Nanobody substitutions against an Actinomycetospora polyketide cyclase family protein

The target is a polyketide cyclase/dehydrase/lipid transport protein from Actinomycetospora.

Target sequence: MTEDPYAFADSVWIDATPHHVYDVVSDITRHGEWSEFTRSCEWEDATSAVVGAHFTGHNSRPGRDWSTRSEVVAATPGQEFAWEVRDGFVRWGYTMAPDGGGTRLTQSWEFRRVGREYIRETFGEDGVTLRVNDARTSIPATLERIKKVIEG

The site spans strand residues (including R64 to R69, F89, V90 and F111), a loop carrying R86 and D87, and helical residues Y118, I119, T122, F123 and R131. The binder is a nanobody, numbered sequentially along its chain rather than by an antibody scheme.

Starting design: EVQLVESGGGLVQPGGSLRLSCAASGFTLRFAPGIGWVRRAPGKGEELVARIEGSGSYTSYADSVKGRFTISADISKNTAYLQMNSLRVEDTAVYYCAKQKEELFGWSDEFDYWGQGTLVTVSS

In silico complex, binder last:
């Protein structure tokens, strides 16, 4: 099912309450435990996950290290934690819904038009395609890692 | 080709002000990961004094200049500025405009393009 090539979401069931799942995924200092490339994050001004708070991510892939800056755009305990990277170019989000005594955790990603224009201008159309493929591959893997962190 | 051209340096007395300009060409400033002002004084290493994301949405400053220097960008002119107020003798340096290397929606600690530098002298 491919209605929007620039948005993707997937889900996993986790044997924990929605509030517990929220507490884990909204702690940006733990994102390195499940992200494919983010090694660590730190808050800039805030000490907790509140809308408007900014955090820096420190990222790595073979042969390159880089930093990103993000703003929290949703922070509703037990329901949703989301952030936007660099001027809203990309939105990442987690939503939680009760499901059979546990939680259905959904991770979503949206590659906004302004972000696509930026990547197209800087890296060409192949760069846009690569980012789409990365998200579609990384989301299921990230969700399974979060499940293991919480349940293990 | 990417170019950065600094201007605005000169001689100024302590307590004075200067405004440096960095005219960029060969790339769209709004999409740059960051433009920095780096200074080098005789016998000293390089110091990143101010950084701005090309969109203008985020700025940061070295402790040594915080509250005295302001970095800004004019997207329509593809130009970054460094307003330097309350200048001190220790601010004497060659000031370079530099573009941060582009990395996936972020920045590298490395600069991939540099201007020629503009001399700022703060002296009585």
């Amino acid at each position: 099912m491919t209605e929007d090539p620039y948005a993707f979401a997937d889900s996993v069931w986790i044997d924990a309450t929605p509030h517990h799942v929220y507490d884990v995924v909204s702690d940006i200092t733990r994102h390195g435990e499940w992200s494919e490339f983010t090694r660590s994050c730190e808050w800039e001004d805030a000490t907790s996950a509140v809308v408007g708070a900014h955090f820096t991510g420190h990222n790595s892939r073979p042969g390159r290290d880089w930093s990103t800056r993000s703003e929290v755009v949703a922070a509703t305990p037990g329901q949703e934690f989301a952030w936007e990277v660099r001027d809203g170019f990309v939105r990442w989000g987690y939503t939680m819904a009760p499901d059979g005594g546990g939680t259905r955790l959904t991770q979503s990603w949206e590659f906004r038009r302004v972000g696509r224009e930026y990547i197209r201008e800087t890296f060409g159309e192949d760069g846009v395609t690569l980012r789409v493929n990365d998200a579609r591959t990384s989301i299921p893997a990230t969700l399974e890692r979060i499940k293991k962190v919480i349940e293990g | 080709e990417v170019q950065l051209v600094e201007s605005g340096g000169g001689l100024v007395q302590p307590g004075g002000s200067l405004r440096l300009s960095c005219a960029a060409s060969g790339f769209t400033l709004r999409f740059a990961p960051g433009i920095g002002w780096v200074r080098r004084a005789p016998g000293k290493g390089e110091e990143l004094v101010a950084r701005i994301e090309g969109s203008g949405s985020y700025t940061s400053y070295a402790d040594s200049v915080k509250g005295r220097f302001t970095i800004s960008a004019d997207i329509s002119k593809n130009t970054a500025y460094l307003q330097m107020n309350s200048l001190r003798v220790e601010d004497t340096a060659v000031y370079y405009c530099a573009k941060q290397k582009e990395e996936l929606f972020g920045w590298s600690d490395e600069f991939d393009y540099w201007g020629q530098g503009t001399l700022v002298t703060v002296s009585s």

At the start, binder CDR3 supplies most contacts: E102 and E103 pair with target R86 and R64, F105 sits among hydrophobic side chains, and W107 lies along the S67 strand. All structures and binding changes here are computed predictions, not observations. Each design is made from the running best and compared with it.

1. F31I changes a CDR1 residue that rests against target Y118 and hydrogen bonds through its backbone to R86. The design is inferior by the score, and the start remains the running best. No reliable binding pose emerges. Branched isoleucine may fit against Y118 less well than a flat ring does.

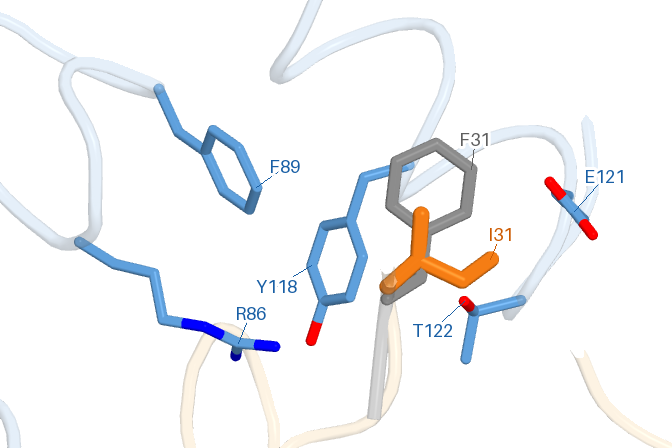
F31I near target R86, F89 and Y118, with the old side chain gray, the new one orange and target residues blue. Each close-up shows one of several predicted models, with close polar atoms joined by dashes; the text follows the consensus of the predictions, so the two can differ.

2. L104I and F105Y alter CDR3, where L104 touches target W66 and R131, and F105 contacts F89, V90, F111, Y118, I119 and R131. Predicted affinity is about unchanged, and neither substitution is kept. I104 now meets target F123, G127, L130 and R131, while Y105 lies against W66 and R131 and hydrogen bonds to D134. The hydroxyl may favor leaving the hydrophobic cluster, with new contacts offsetting those lost.

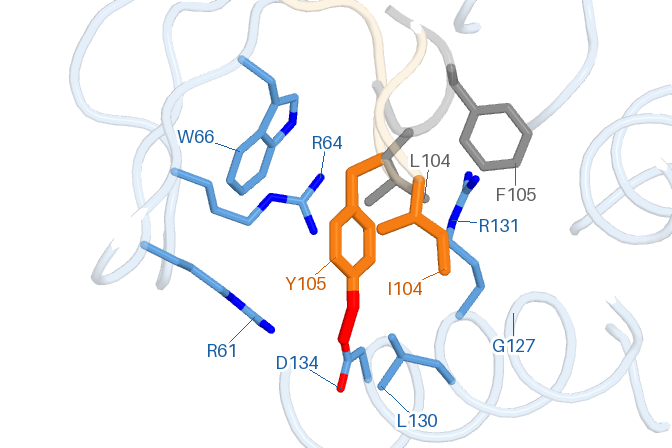
L104I and F105Y with target W66, L130, R131 and D134.

3. T28S in CDR1 accompanies Y58G in CDR2. T28 grazes target E121, and Y58 leans on R69. The design performs about level with the running best in silico and is set aside. S28 has no lasting contact and G58 only brushes R69, suggesting that neither original side chain contributes much here.

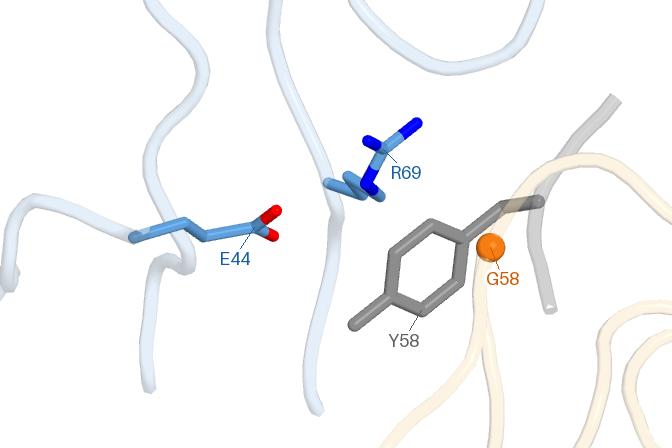
Y58G beside target E44 and R69.

4. F31M replaces the ring against target Y118, and S108R replaces a CDR3 serine that just reaches target D65. Predicted affinity is lower, so both are dropped. The binder cannot be placed with confidence. Losing the ring or adding a bulky cation near an arginine-rich site could be responsible.

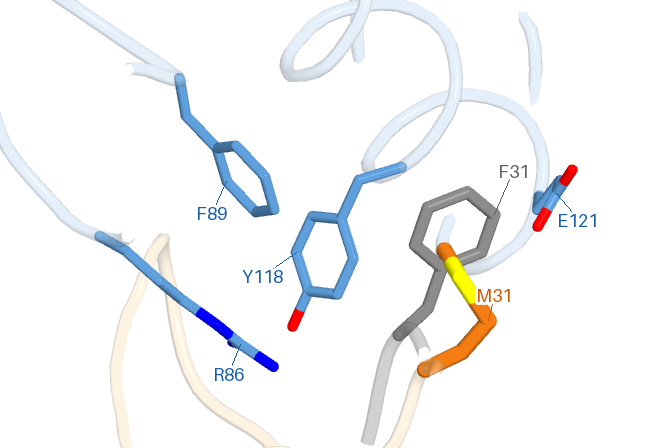
F31M near target R86, F89, Y118 and E121.

5. F105I and G106Y change the CDR3 residue in the target's hydrophobic cluster and its neighbor, which lightly contacts target S67, T68 and R86. The pair underperforms in silico and is discarded. Its pose is uncertain. Isoleucine may fill the cluster poorly, or tyrosine may crowd a turn suited to glycine.

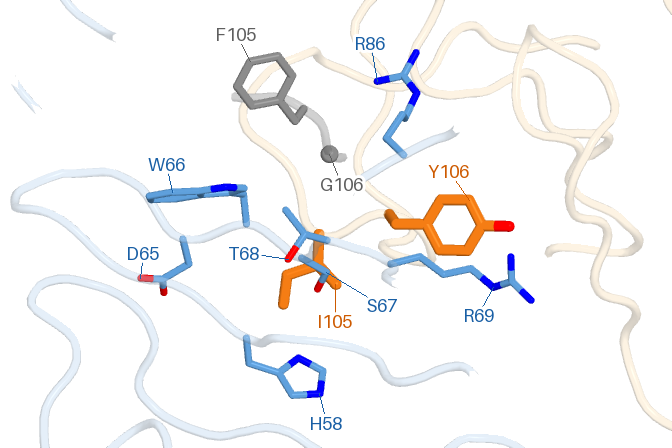
F105I and G106Y with target W66, S67, T68 and R86.

6. T28N alters the marginal contact with target E121, while F105M replaces the ring against F89, V90 and F111. By the score this design is inferior, leaving the start in place. No dependable pose is found. Since T28 is peripheral, exchanging a rigid ring for flexible methionine is the likelier cause, though it is not tested alone.

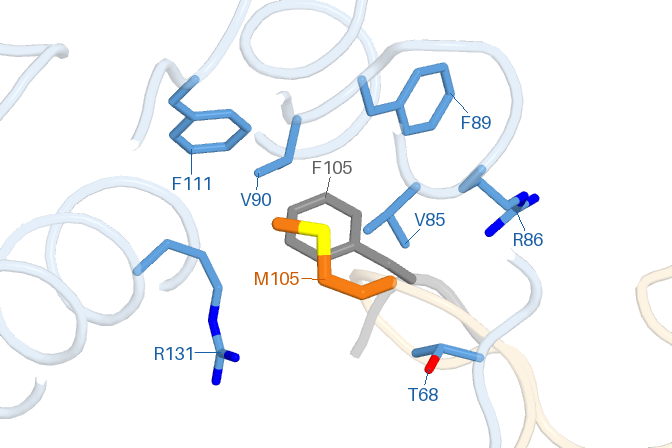
F105M among target F89, V90, F111 and R131.

7. A32D changes a CDR1 residue whose backbone bonds to target R86, and L104G removes the side chain touching W66 and R131. The design outperforms the start in silico and becomes the running best. Both new residues make only glancing contacts. Elsewhere, binder R30 gains a salt bridge to target D87, although it also nears the like-charged R86, and binder S55 hydrogen bonds to target E44. Binder E53 no longer sits close to D87, while F31 loses its bond to R86 and Y58 leaves R69. The benefit may come from a resettled interface with better charge pairing, but neither substitution can be credited separately.

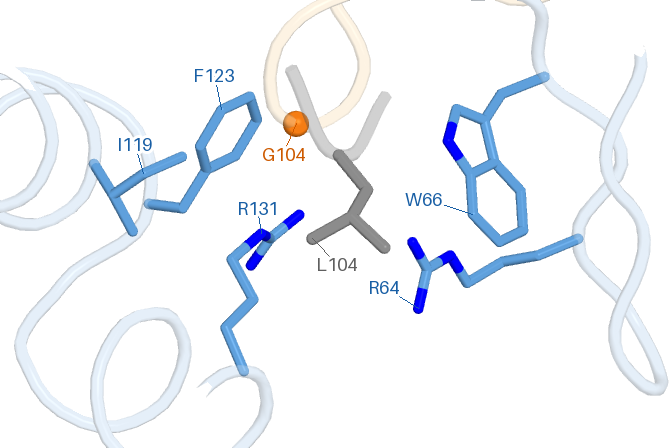
L104G with target W66, I119, F123 and R131.

8. F31M is now made alone, in a background where F31 has no stable target contact. Predicted affinity is essentially the same, and F31 stays. Methionine also makes no stable contact, and the hydrogen bond to target E44 passes from binder S55 to S57. Position 31 probably tolerates the change because it is disengaged in this pose.

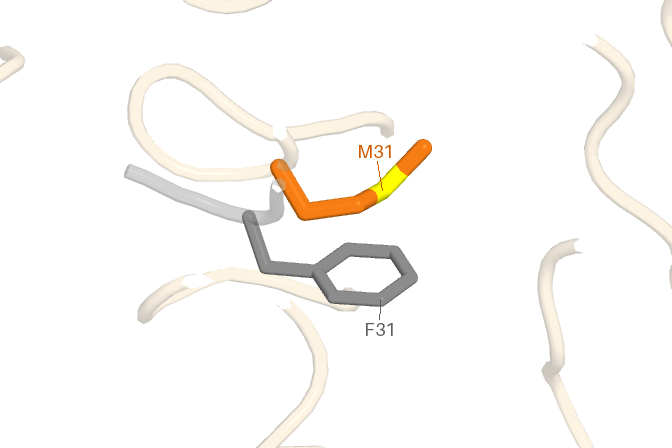
F31M, with no target residue close enough to be drawn.

9. G104V and F105W enlarge adjacent CDR3 residues. G104 skims target R86 and the helical residues, and F105 occupies the cluster around F89, V90 and F111. Predicted affinity is far lower, and neither is retained. There is no trustworthy pose to inspect. Tryptophan may be too large for the space, or valine may restrict the loop's shape.

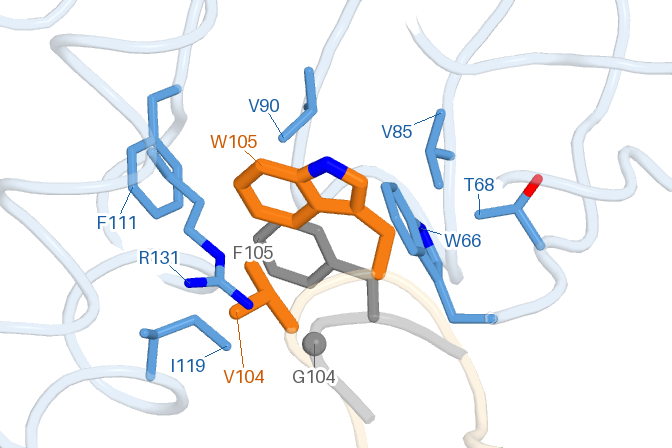
G104V and F105W near target W66, V90, F111 and I119.

10. D32A restores the CDR1 alanine, alongside E53D and Y58G in CDR2. D32 grazes target R69 and R86, and E53 has no persistent contact. Y58 by now lies against target E42, E44 and T56, hydrogen bonding to the backbone of E42 and W43. The design is far superior by the score, and all three substitutions enter the running best. Binder D53 forms a salt bridge with target R69, and binder S57 hydrogen bonds to the same arginine. Binder F31 regains its backbone bond to target R86, and R30 is no longer close to that like charge. The shorter acid plausibly meets R69 better, perhaps with room freed by glycine, but the contributions are not separated.

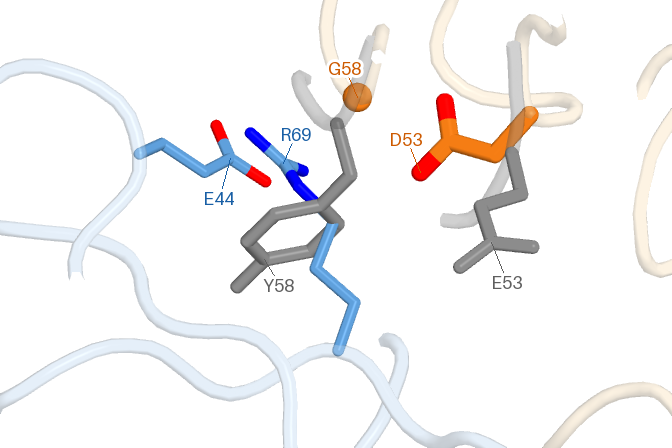
E53D and Y58G beside target E44 and R69.

11. F31D changes the residue whose backbone bonds to target R86. With it comes W107L, at a CDR3 residue that covers target T56, S67, T68 and R69 and pairs backbone to backbone with S67. The design underperforms by a wide margin in silico and is dropped. Its placement is unresolved. Leucine probably cannot cover the strand as the broad indole does, although the new charge at 31 could also be costly.

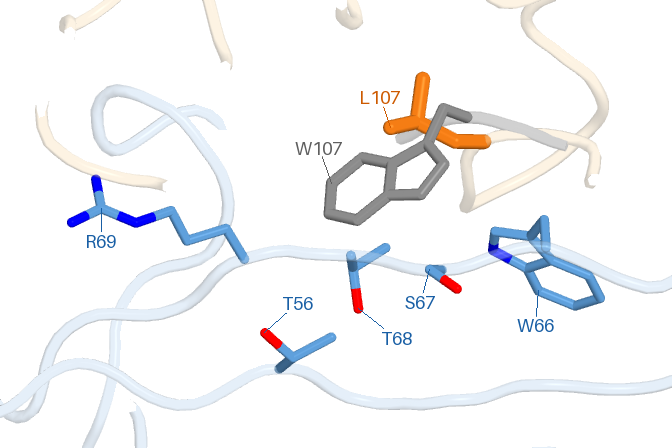
W107L with target T56, S67, T68 and R69.

12. P33Q replaces a CDR1 proline in faint contact with target R86. Predicted affinity is much lower, so proline stays. Q33 lies against R86 and hydrogen bonds to target Y118, but the salt bridge from binder R30 to target D87 disappears. That loss, perhaps together with the loss of proline's rigidity, seems to outweigh the added contacts.

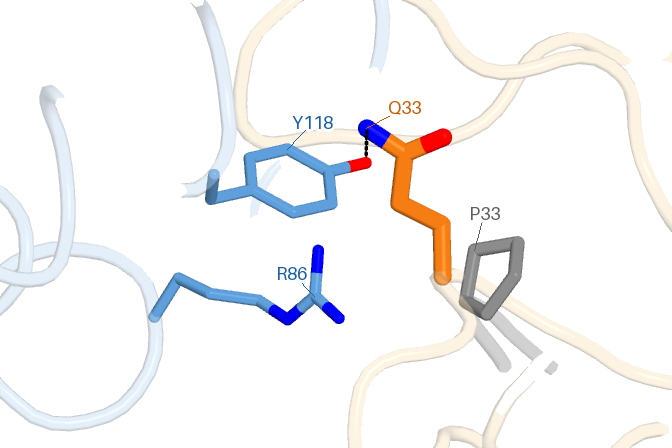
P33Q near target R86 and Y118.

13. S57Y replaces the CDR2 serine that hydrogen bonds to target R69. The result is inferior by the score and is not carried forward. Tyrosine only brushes E44 and R69, and the bond is gone. Its hydroxyl likely sits too far from the backbone to take over the role of serine's.

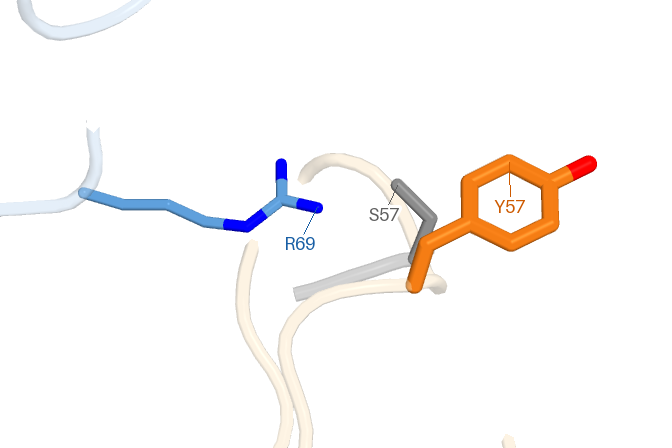
S57Y beside target R69.

14. E102D shortens a CDR3 acid that, in the running best, only rests against target T122. Predicted affinity is higher, making this the running best. D102 forms a salt bridge with target R86, hydrogen bonds to Y118 and contacts F123, recovering interactions that E102 has in the starting design. The backbones of binder F31, E103 and G104 gain bonds to target Y118, R131 and R86 respectively, while E103 loses some packing against R64. The shorter side chain may let the loop settle closer with its charge intact.

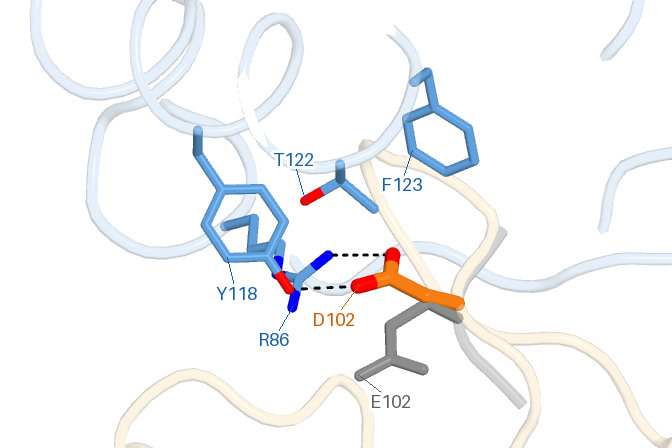
E102D with target R86, Y118, T122 and F123.

15. G58D adds an acid where glycine skims target E44 and R69, and F105V shrinks the residue contacting F89, V90, F111, I119 and R131. In silico the design underperforms heavily, and the running best stands. D58 touches R69 but lies near the like-charged E44, and binder D53 loses its salt bridge to R69. V105 reaches only target V85. Charge repulsion and a vacated hydrophobic cluster may both contribute.

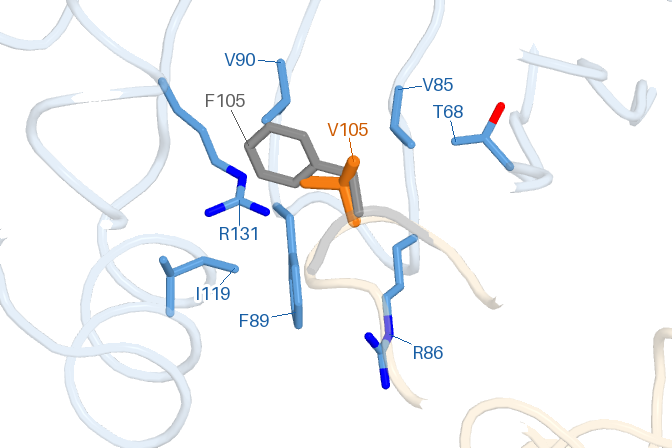
F105V among target V85, F89, V90 and I119.

The overall best is design 14, which carries E53D, Y58G, E102D and L104G relative to the start. It is far superior to the start by the score, and its interface is predicted with confidence.

Final design: EVQLVESGGGLVQPGGSLRLSCAASGFTLRFAPGIGWVRRAPGKGEELVARIDGSGSGTSYADSVKGRFTISADISKNTAYLQMNSLRVEDTAVYYCAKQKDEGFGWSDEFDYWGQGTLVTVSS

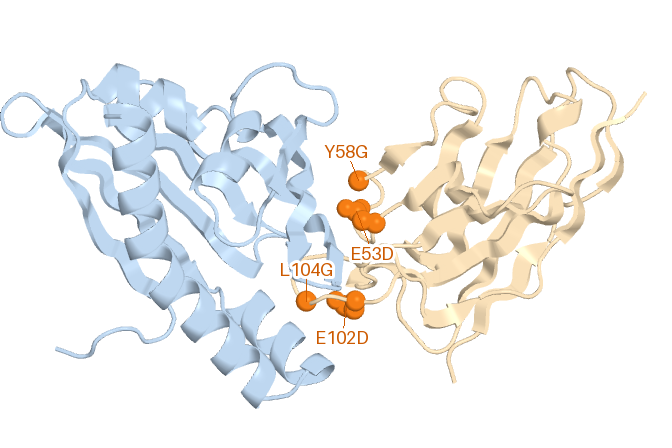
The whole final complex, with the target pale blue, the binder pale orange and side chains that differ from the start as orange spheres.

The predictions favor a binder with two aromatic anchors in CDR3: F105 against target F89, V90, F111 and I119, and W107 along the S67 strand. Designs with aliphatic residues or tryptophan at 105, or leucine at 107, all fare worse, though each carries a second substitution. Tyrosine at 105, paired with I104, only breaks even.

Around these anchors, the predictions favor acids matched to the target's arginines: short D53 for R69, short D102 for R86, and E103 for R64. Binder R30 complements target D87, and a small hydroxyl side chain at 57 supports the R69 contact. Glycines at 58 and 104 are compatible with this arrangement, although neither is tested alone. The predictions argue against bulk at 57, glutamine in place of P33, isoleucine at 31 when that position packs against target Y118 and, less certainly, an acid at 58 beside target E44.